# An antibody Fv against the Nudix domain of yeast m7GpppN-mRNA hydrolase

The surface covered by the binder lies on the Nudix hydrolase domain of the m7GpppN-mRNA hydrolase of Saccharomyces cerevisiae. It consists of a helical stretch and neighbouring loops, where acidic side chains are interspersed with aromatic and aliphatic ones.

Target sequence: KSIPVRGAAIFNENLSKILLVQGTESDSWSFPRGKISKDENDIDCCIREVKEEIGFDLTDYIDDNQFIERNIQGKNYKIFLISGVSEVFNFKPQVRNEIDKIEWFDFKKISKTMYKSNIKYYLINSMM

The binder is an antibody Fv made of heavy-chain (HC) and light-chain (LC) variable domains, and it starts as: VH: EVTLKESGPALVKPTQTLTLTCTFSGFSLSTDKRSVGWIRQPPGKALEWLANIYRKDRKYYNPSLKNRLTISKDTSKNQVVLTMTNMDPVDTATYYCARSDQGAFDVWGQGTMVTVSS VL: DIQMTQSPSSLSASVGDRVTITCLASEDIYGYLAWYQQKPGKAPKLLIYAADTLQSGVPSRFSGSGSGTDYTLTISSLQPEDFATYYCQQYQNRPWTFGGGTKVEIK

Co-folded model of the target and the binder:
């Protein structure tokens, strides 16, 4: 019914940081992600959406069986677990006016500060 | 040092199947986040991308040649194999294998010239 | 498919000249563009990737610029070893596609 969403939880080389995005009309940080297109499989959707949002091609990184899947408010989310992405890559959104910021976050700090900081996260608490 | 080298026949008759092998060293498709692709160049003309294969066996082909191309790998031998069916004289070209990173080809083999004629 | 139109197709220049080669994409490629140098009988050599990032070992007289659909390779002071054919390549969307080439010849 609701169109499924595919995206990626992208970790750096030592798994200490996760790459998050903030949309132009949101103050929340979340996974790069998007809705499946007609005749598109989960992997291709993830690769396409992530490239559109952060400019990075996940084709060499993505594994079919490394994901977290949840149904949240009637919508199916599948977030692939990606590791080994260089922090020095120049991430740039390809789509106009959808992504404002792309930043690395200390993953342990997210879990420790999630409930007491002014930084808002979307999906991360529900899925991780 | 990263190297790639193409091998295969120099002469193929029309309608036959071409099989090219790329043997590489200095990186591994089982562990590296890189891919190997094939590109061809007809004499005096521009380069044309044919196919790429990735470490998780994901494969992508030029749609103009999709039904004619098959790419595979043998990671234990550091080899990638391209098969192209129904060869025609217009397919006469130098065929290169090359390593890619995010879509740019950073290391190329020397190329192998394949002539298609009766 | 994204078409790459390269200009000029050939040019003649003297050692020391500033040379500019242009590549136009049929749609936005977001800086996912590489430049290659190819000498006769040899494989292409990557010069620049991500539109403006110089590959390791490539002389600093080579530079790339551009955004959107318009991209430029510049050789600031042409050297004898720079006489070659130059190709651009987009890697925004598969199929990866190349420009038609620019042959740089000695005047």
């Amino acid at each position: 019914k609701s169109i499924p969403v595919r995206g990626a939880a992208i970790f750096n080389e030592n798994l200490s940081k996760i790459l998050l995005v903030q949309g132009t009309e949101s103050d929340s940080w979340s996974f790069p992600r998007g809705k499946i297109s007609k005749d598109e499989n989960d992997i291709d959707c993830c690769i396409r959406e992530v490239k559109e949002e952060i400019g990075f091609d996940l084709t060499d990184y993505i594994d079919d069986n490394q994901f977290i899947e949840r149904n949240i408010q009637g919508k199916n989310y599948k977030i692939f677990l990606i590791s080994g992405v260089s922090e020095v890559f120049n991430f740039k959104p390809q789509v106009r006016n959808e992504i404002d910021k792309i930043e690395w976050f200390d993953f342990k700090k997210i879990s420790k500060t999630m409930y007491k900081s002014n930084i808002k996260y979307y999906l991360i608490n529900s899925m991780m | 040092e990263v190297t790639l080298k193409e091998s295969g026949p120099a002469l193929v008759k029309p309608t036959q199947t071409l099989t090219l092998t790329c043997t590489f060293s200095g990186f591994s498709l089982s562990t590296d986040k890189r891919s190997v692709g094939w590109i061809r160049q007809p004499p005096g003309k521009a380069l044309e991308w044919l196919a790429n294969i990735y470490r998780k066996d994901r494969k992508y082909y030029n749609p103009s040649l999709k039904n004619r191309l098959t790419i595979s790998k043998d990671t234990s031998k550091n080899q990638v194999v391209l098969t192209m069916t129904n060869m025609d004289p217009v397919d006469t070209a130098t065929y290169y294998c090359a390593r890619s990173d995010q879509g740019a080809f950073d290391v190329w083999g020397q190329g192998t010239m394949v002539t298609v004629s009766s | 498919d994204i078409q790459m139109t390269q200009s000029p197709s050939s040019l003649s220049a003297s050692v020391g000249d500033r040379v500019t080669i242009t590549c136009l994409a049929s749609e936005d490629i977001y800086g996912y563009l590489a430049w290659y140098q190819q000498k006769p009988g040899k494989a292409p050599k990557l010069l620049i990737y991500a539109a403006d990032t110089l590959q390791s070992g490539v002389p600093s007289r080579f530079s790339g610029s551009g955004s959107g659909t318009d991209y430029t390779l510049t050789i600031s002071s042409l050297q004898p070893e720079d006489f070659a054919t130059y190709y651009c390549q987009q890697y925004q969307n598969r199929p990866w596609t190349f420009g038609g080439g620019t042959k740089v010849e000695i005047k």

Residues are numbered sequentially along each chain, without an antibody numbering scheme. Each step makes substitutions in the parent, the best design so far. Every structure here is computed, and every statement about binding is inferred from those models rather than measured.

## The heavy-chain loops and CDR-L3

The first step introduces HC K33P+R34V+D101P, in CDR-H1 and CDR-H3. The starting design cannot be placed reliably on the target, so the old residues have no assignable contacts. The predicted binding of this variant is far stronger than that of the parent, and it becomes the new parent. HC P33 rests against target Y61, while HC V34 and P101 graze target D60. The prolines may stiffen their loops, and losing HC D101 may ease repulsion from an acidic surface, but the individual contributions cannot be separated.

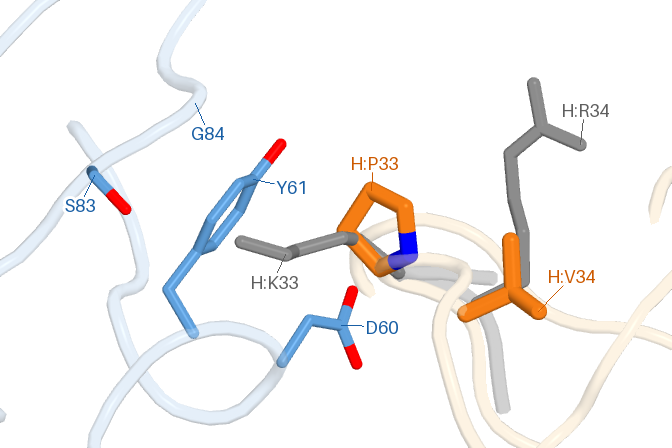
HC K33P and R34V are shown with target D60, Y61, S83 and G84, with old side chains in gray, new ones in orange and target residues in blue. Each close-up shows one of several predicted models, with close polar atoms joined by dashes; a bond that most other predictions lack is treated as absent in the text.

The next step, HC Y60Q, replaces a CDR-H2 tyrosine that lies against target T59. It greatly weakens predicted binding, and the parent is kept. The variant has no dependable placement, which suggests that a flexible amide cannot supply the packing surface of the ring.

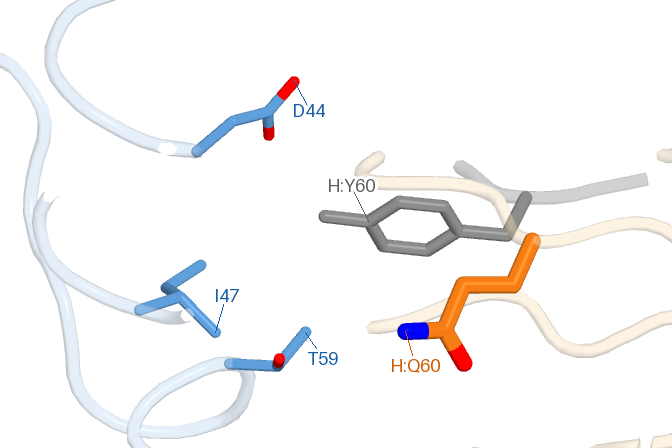
HC Y60Q is shown with target D44, I47 and T59.

HC K56L+LC R94Y removes a CDR-H2 lysine that packs and forms a salt bridge with target D63, together with a CDR-L3 arginine that only brushes target T59. In modelled binding, the pair makes the binder far inferior to the parent, and it is dropped. No reliable complex emerges. Losing positive charge opposite an acidic patch is a plausible cause, though this step cannot assign it to either site.

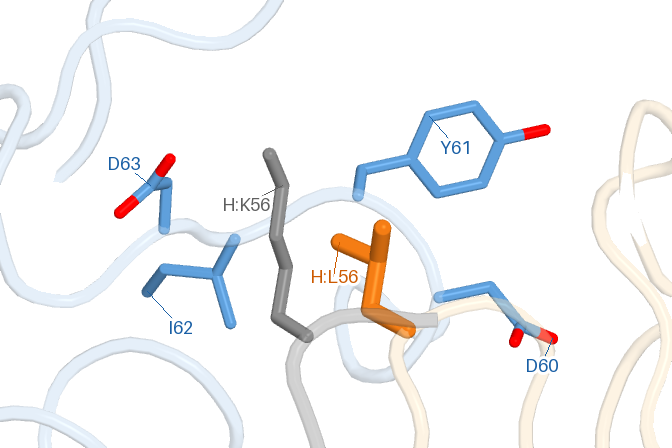
HC K56L is shown with target D60, Y61, I62 and D63.

LC R94Y is then made alone, changing only the arginine at the edge of target T59. Its computed binding is far weaker than that of the parent, which stays in place. Again the Fv finds no convincing position. So slight a contact does not explain the loss, although longer-range electrostatics might. Because this substitution is damaging enough by itself, the effect of HC K56L remains unknown.

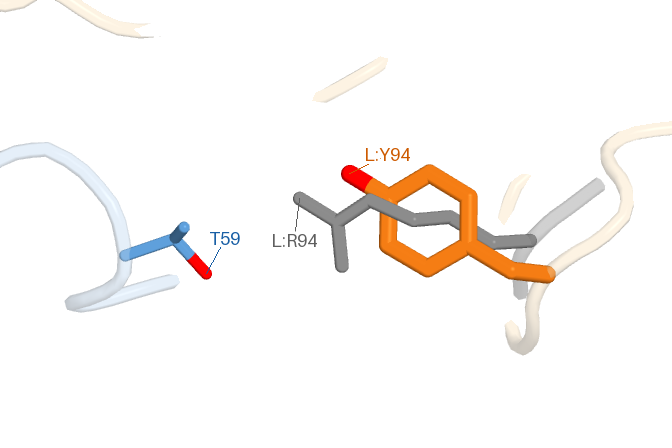
LC R94Y is shown with target T59.

## CDR-L1, CDR-L2 and the heavy-chain backbone contacts

LC G31S+D52S changes positions in CDR-L1 and CDR-L2 that make no persistent contact with the target. The pair strengthens predicted binding and is carried forward. Neither serine gains a lasting contact, so the interface offers no direct explanation. Removing the aspartate may reduce repulsion from the target, or replacing the glycine may restrain CDR-L1.

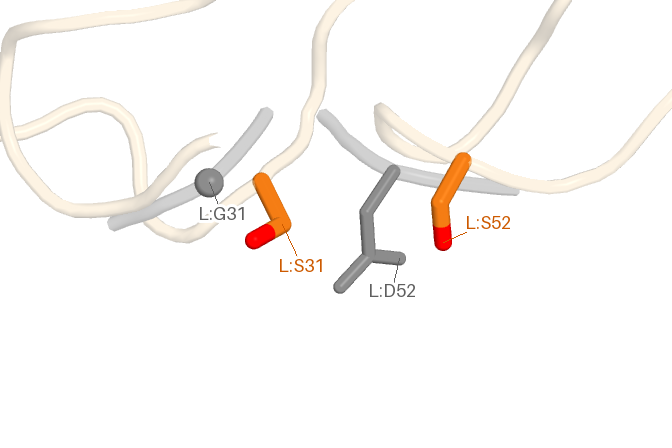
LC G31S and D52S are shown, with no target residue near enough to be drawn.

The following step combines HC S35D+R55Y with LC Y32S. In the parent, HC S35 skims target D60, and HC R55 hydrogen-bonds to the backbone of target D60 and Y61. LC Y32 lies against target K51 and hydrogen-bonds to the backbone of target G55. The combination is expected to make a far poorer binder than the parent and is discarded. The model yields no trustworthy arrangement of the complex. A new carboxylate near target D60, lost backbone bonds and the removal of the light-chain ring could each contribute.

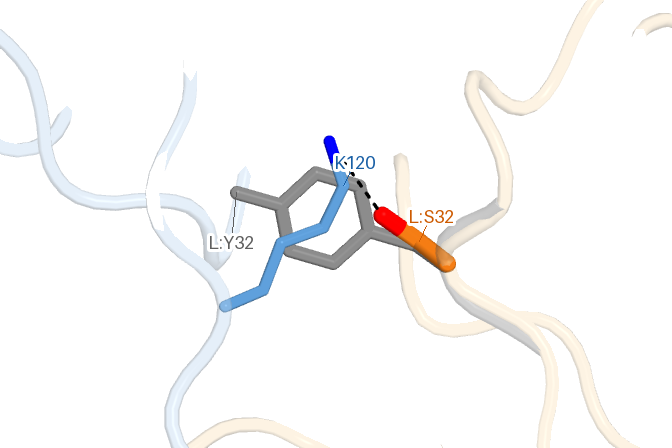
LC Y32S is shown with target K120, with the old binder laid onto the new pose.

## Around the target loop from T59 to D63

HC K56F replaces the lysine that packs and pairs with target D63. This variant's predicted binding is stronger than the parent's, and it takes over as parent. HC F56 packs against both target I62 and D63. Elsewhere, HC Q102 gains a hydrogen bond to target D60, while HC R55 loses its bond to that residue's backbone. Broader packing appears to outweigh the salt bridge, perhaps because ion pairs at a protein surface compete with water and often contribute little.

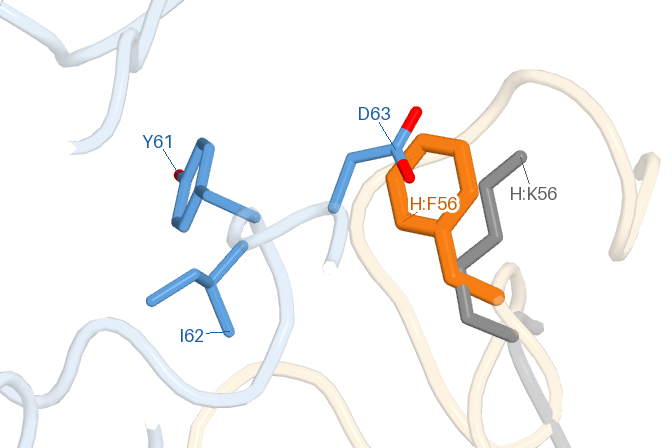
HC K56F is shown with target Y61, I62 and D63.

HC P33Y exchanges the proline that now sits against target D60 and Y61. It leaves modelled binding essentially unchanged, so the proline is retained. The tyrosine keeps those contacts, reaches target G84 and hydrogen-bonds to the backbone of target S83, while HC Y60 gains a hydrogen bond to target D44. However, HC Q102 loses its packing on target F56 and its side-chain bond to target D60. The gains and losses plausibly cancel.

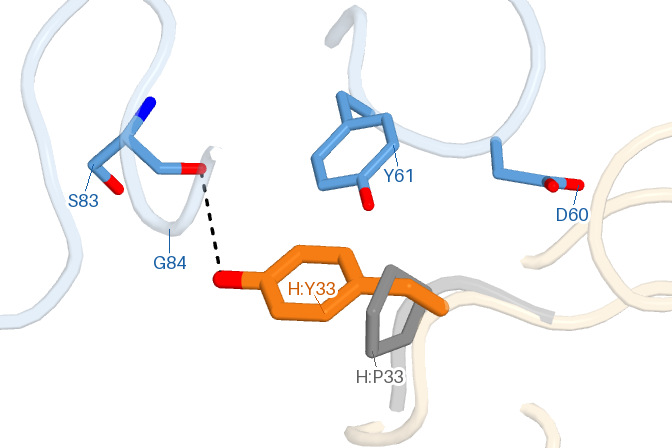
HC P33Y is shown with target D60, Y61, S83 and G84.

LC R94Y recurs in the present parent, where the arginine still only brushes target T59. By prediction it makes the binder inferior to the parent, and it is not adopted. This time the complex holds, with the tyrosine making the same marginal contact. The contacts again leave the loss unexplained, but a penalty in both backgrounds is consistent with a useful positive charge.

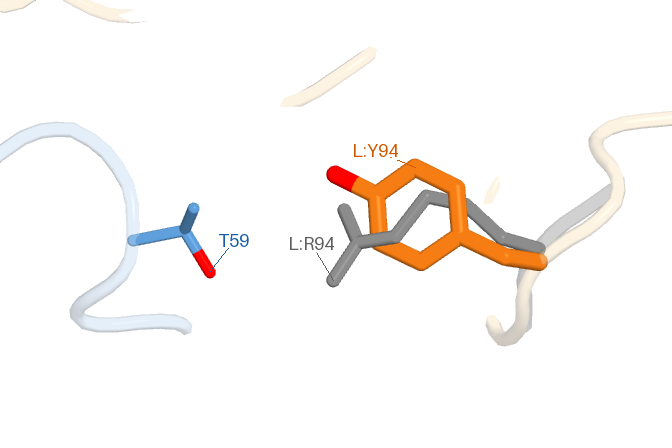
LC R94Y is shown beside target T59.

HC Y54E+LC Y32I replaces a tyrosine in each chain. HC Y54 covers target T59 and D60, and LC Y32 engages target K51 and the G55 backbone. Computed binding for this variant is weaker than for the parent, and both tyrosines stay. HC E54 brings a like charge close to target D60, while LC I32 only grazes target K51 and Q94. HC R58 leaves target I43 and D44 to bond with the backbone of target T59 and I62. HC Q102 loses its backbone hydrogen bond to target D60, and HC R55 regains its bond to that residue's backbone. Repulsion and lost aromatic packing probably both matter, although neither is isolated.

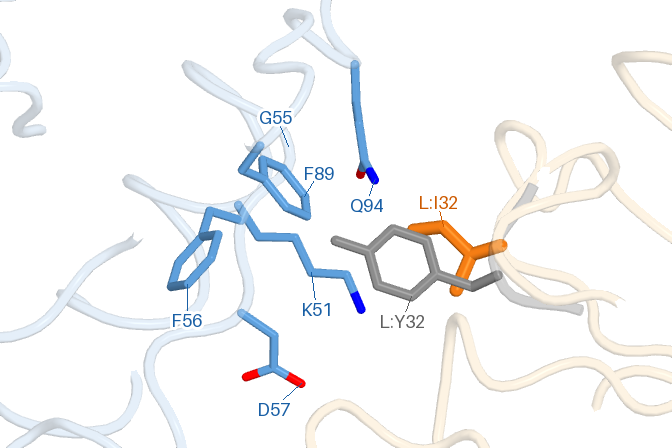
LC Y32I is shown with target K51, G55, F56, D57, F89 and Q94.

HC P101I alters the CDR-H3 proline that lightly contacts target D60. It weakens predicted binding, and the parent stands. Isoleucine touches target D60 just as lightly. HC R55 recovers its bond to the backbone there, but LC Y30 loses its bond to the backbone of target Q94. Since the local contact is unchanged, the proline may act mainly by shaping the loop.

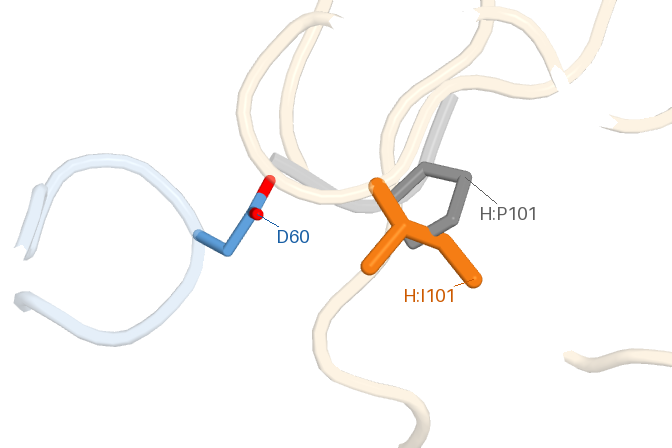
HC P101I is shown with target D60.

## The hydrogen-bond network and the target helix

HC Q102Y+LC Y30Q exchanges glutamine and tyrosine in opposite directions. HC Q102 packs against target F56, hydrogen-bonds to the backbone of target D57, and holds target D60 through both its own backbone and its side chain. LC Y30 lies on target Q94 and bonds to its backbone. The exchange is predicted to leave the binder far inferior to the parent and is rejected. No well-defined complex remains. A bulky ring may not fit the polar site of HC Q102, and glutamine may not reproduce the reach of LC Y30, but either could dominate.

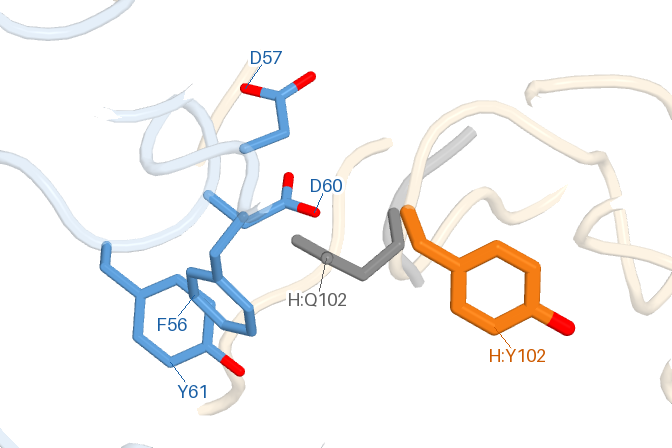
HC Q102Y is shown with target F56, D57, D60 and Y61.

LC Q92L replaces a CDR-L3 glutamine whose side chain hydrogen-bonds to target K51 and Q94, and whose backbone also bonds to target K51. The modelled binding of this variant is far weaker than that of the parent, so the glutamine is kept. Leucine preserves only the backbone bond. New bonds from HC R55 to the target D60 backbone and from LC Y32 to target Q94 evidently do not compensate. Leucine is similar in size to glutamine, which points to the amide as the feature that matters.

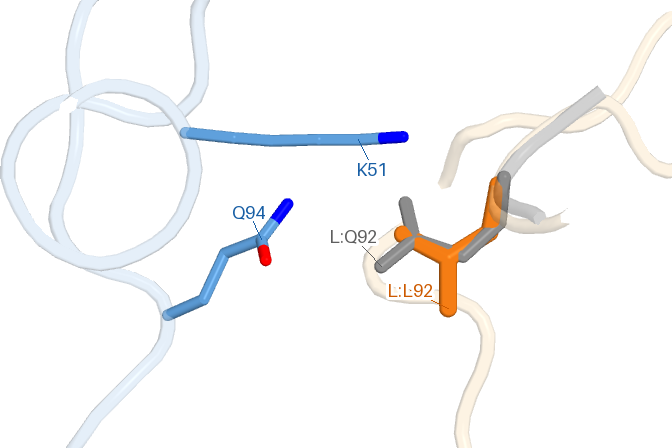
LC Q92L is shown with target K51 and Q94.

HC Y60R revisits the tyrosine lying against target T59. It weakens computed binding and is not carried forward. HC R60 forms a salt bridge with target D44, while HC R58 loses its own bridge to that residue and its packing on target I43, shifting to target T59 and the I62 backbone. LC Y32 gains packing on target F89, and HC Q102 loses its side-chain bond to target D60. The new ion pair thus seems merely to displace an existing one. Together with HC Y60Q, this suggests a preference for the aromatic ring.

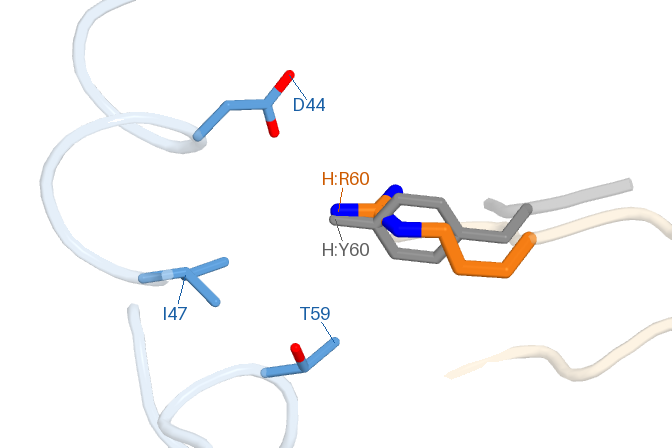
HC Y60R is shown with target D44, I47 and T59.

## The interface as a whole

The best design carries HC K33P+R34V+K56F+D101P and LC G31S+D52S. Its interface is modelled with confidence, and its predicted binding is far stronger than that of the starting design.

Its sequence is: VH: EVTLKESGPALVKPTQTLTLTCTFSGFSLSTDPVSVGWIRQPPGKALEWLANIYRFDRKYYNPSLKNRLTISKDTSKNQVVLTMTNMDPVDTATYYCARSPQGAFDVWGQGTMVTVSS VL: DIQMTQSPSSLSASVGDRVTITCLASEDIYSYLAWYQQKPGKAPKLLIYAASTLQSGVPSRFSGSGSGTDYTLTISSLQPEDFATYYCQQYQNRPWTFGGGTKVEIK

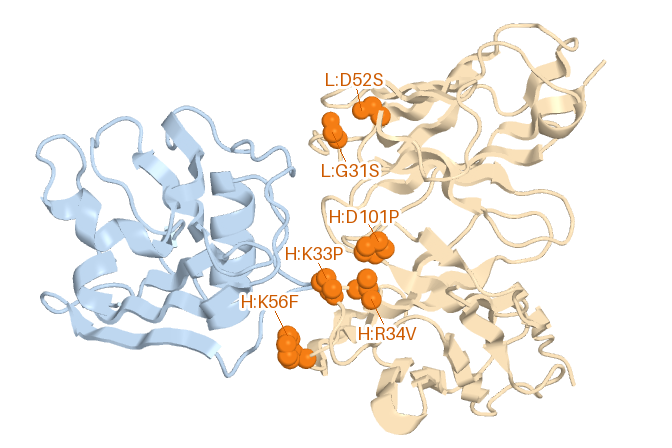
The whole final complex is shown with the target in pale blue, the binder in pale orange and the side chains that differ from the start as orange spheres.

The predictions favor a binder that covers the target loop from T59 to D63 with rings: aromatic side chains at HC 54, 56 and 60, and proline or, about equally, tyrosine at HC 33. Polar anchors accompany this packing, with HC Q102 at target D57 and D60, LC Q92 at target K51 and Q94, and HC R58 at target I43 and D44. LC Y30 and Y32 combine packing with hydrogen bonds to the target backbone, although neither is varied alone. Proline at HC 101 and arginine at LC 94 are preferred to the alternatives tried, despite little direct contact.

The predictions disfavor a hydrophobic replacement for the LC Q92 amide, flexible polar residues in place of HC Y60, and a new salt bridge that competes with an existing one. They also appear to disfavor added negative charge near target D60, though that evidence comes only from combined substitutions.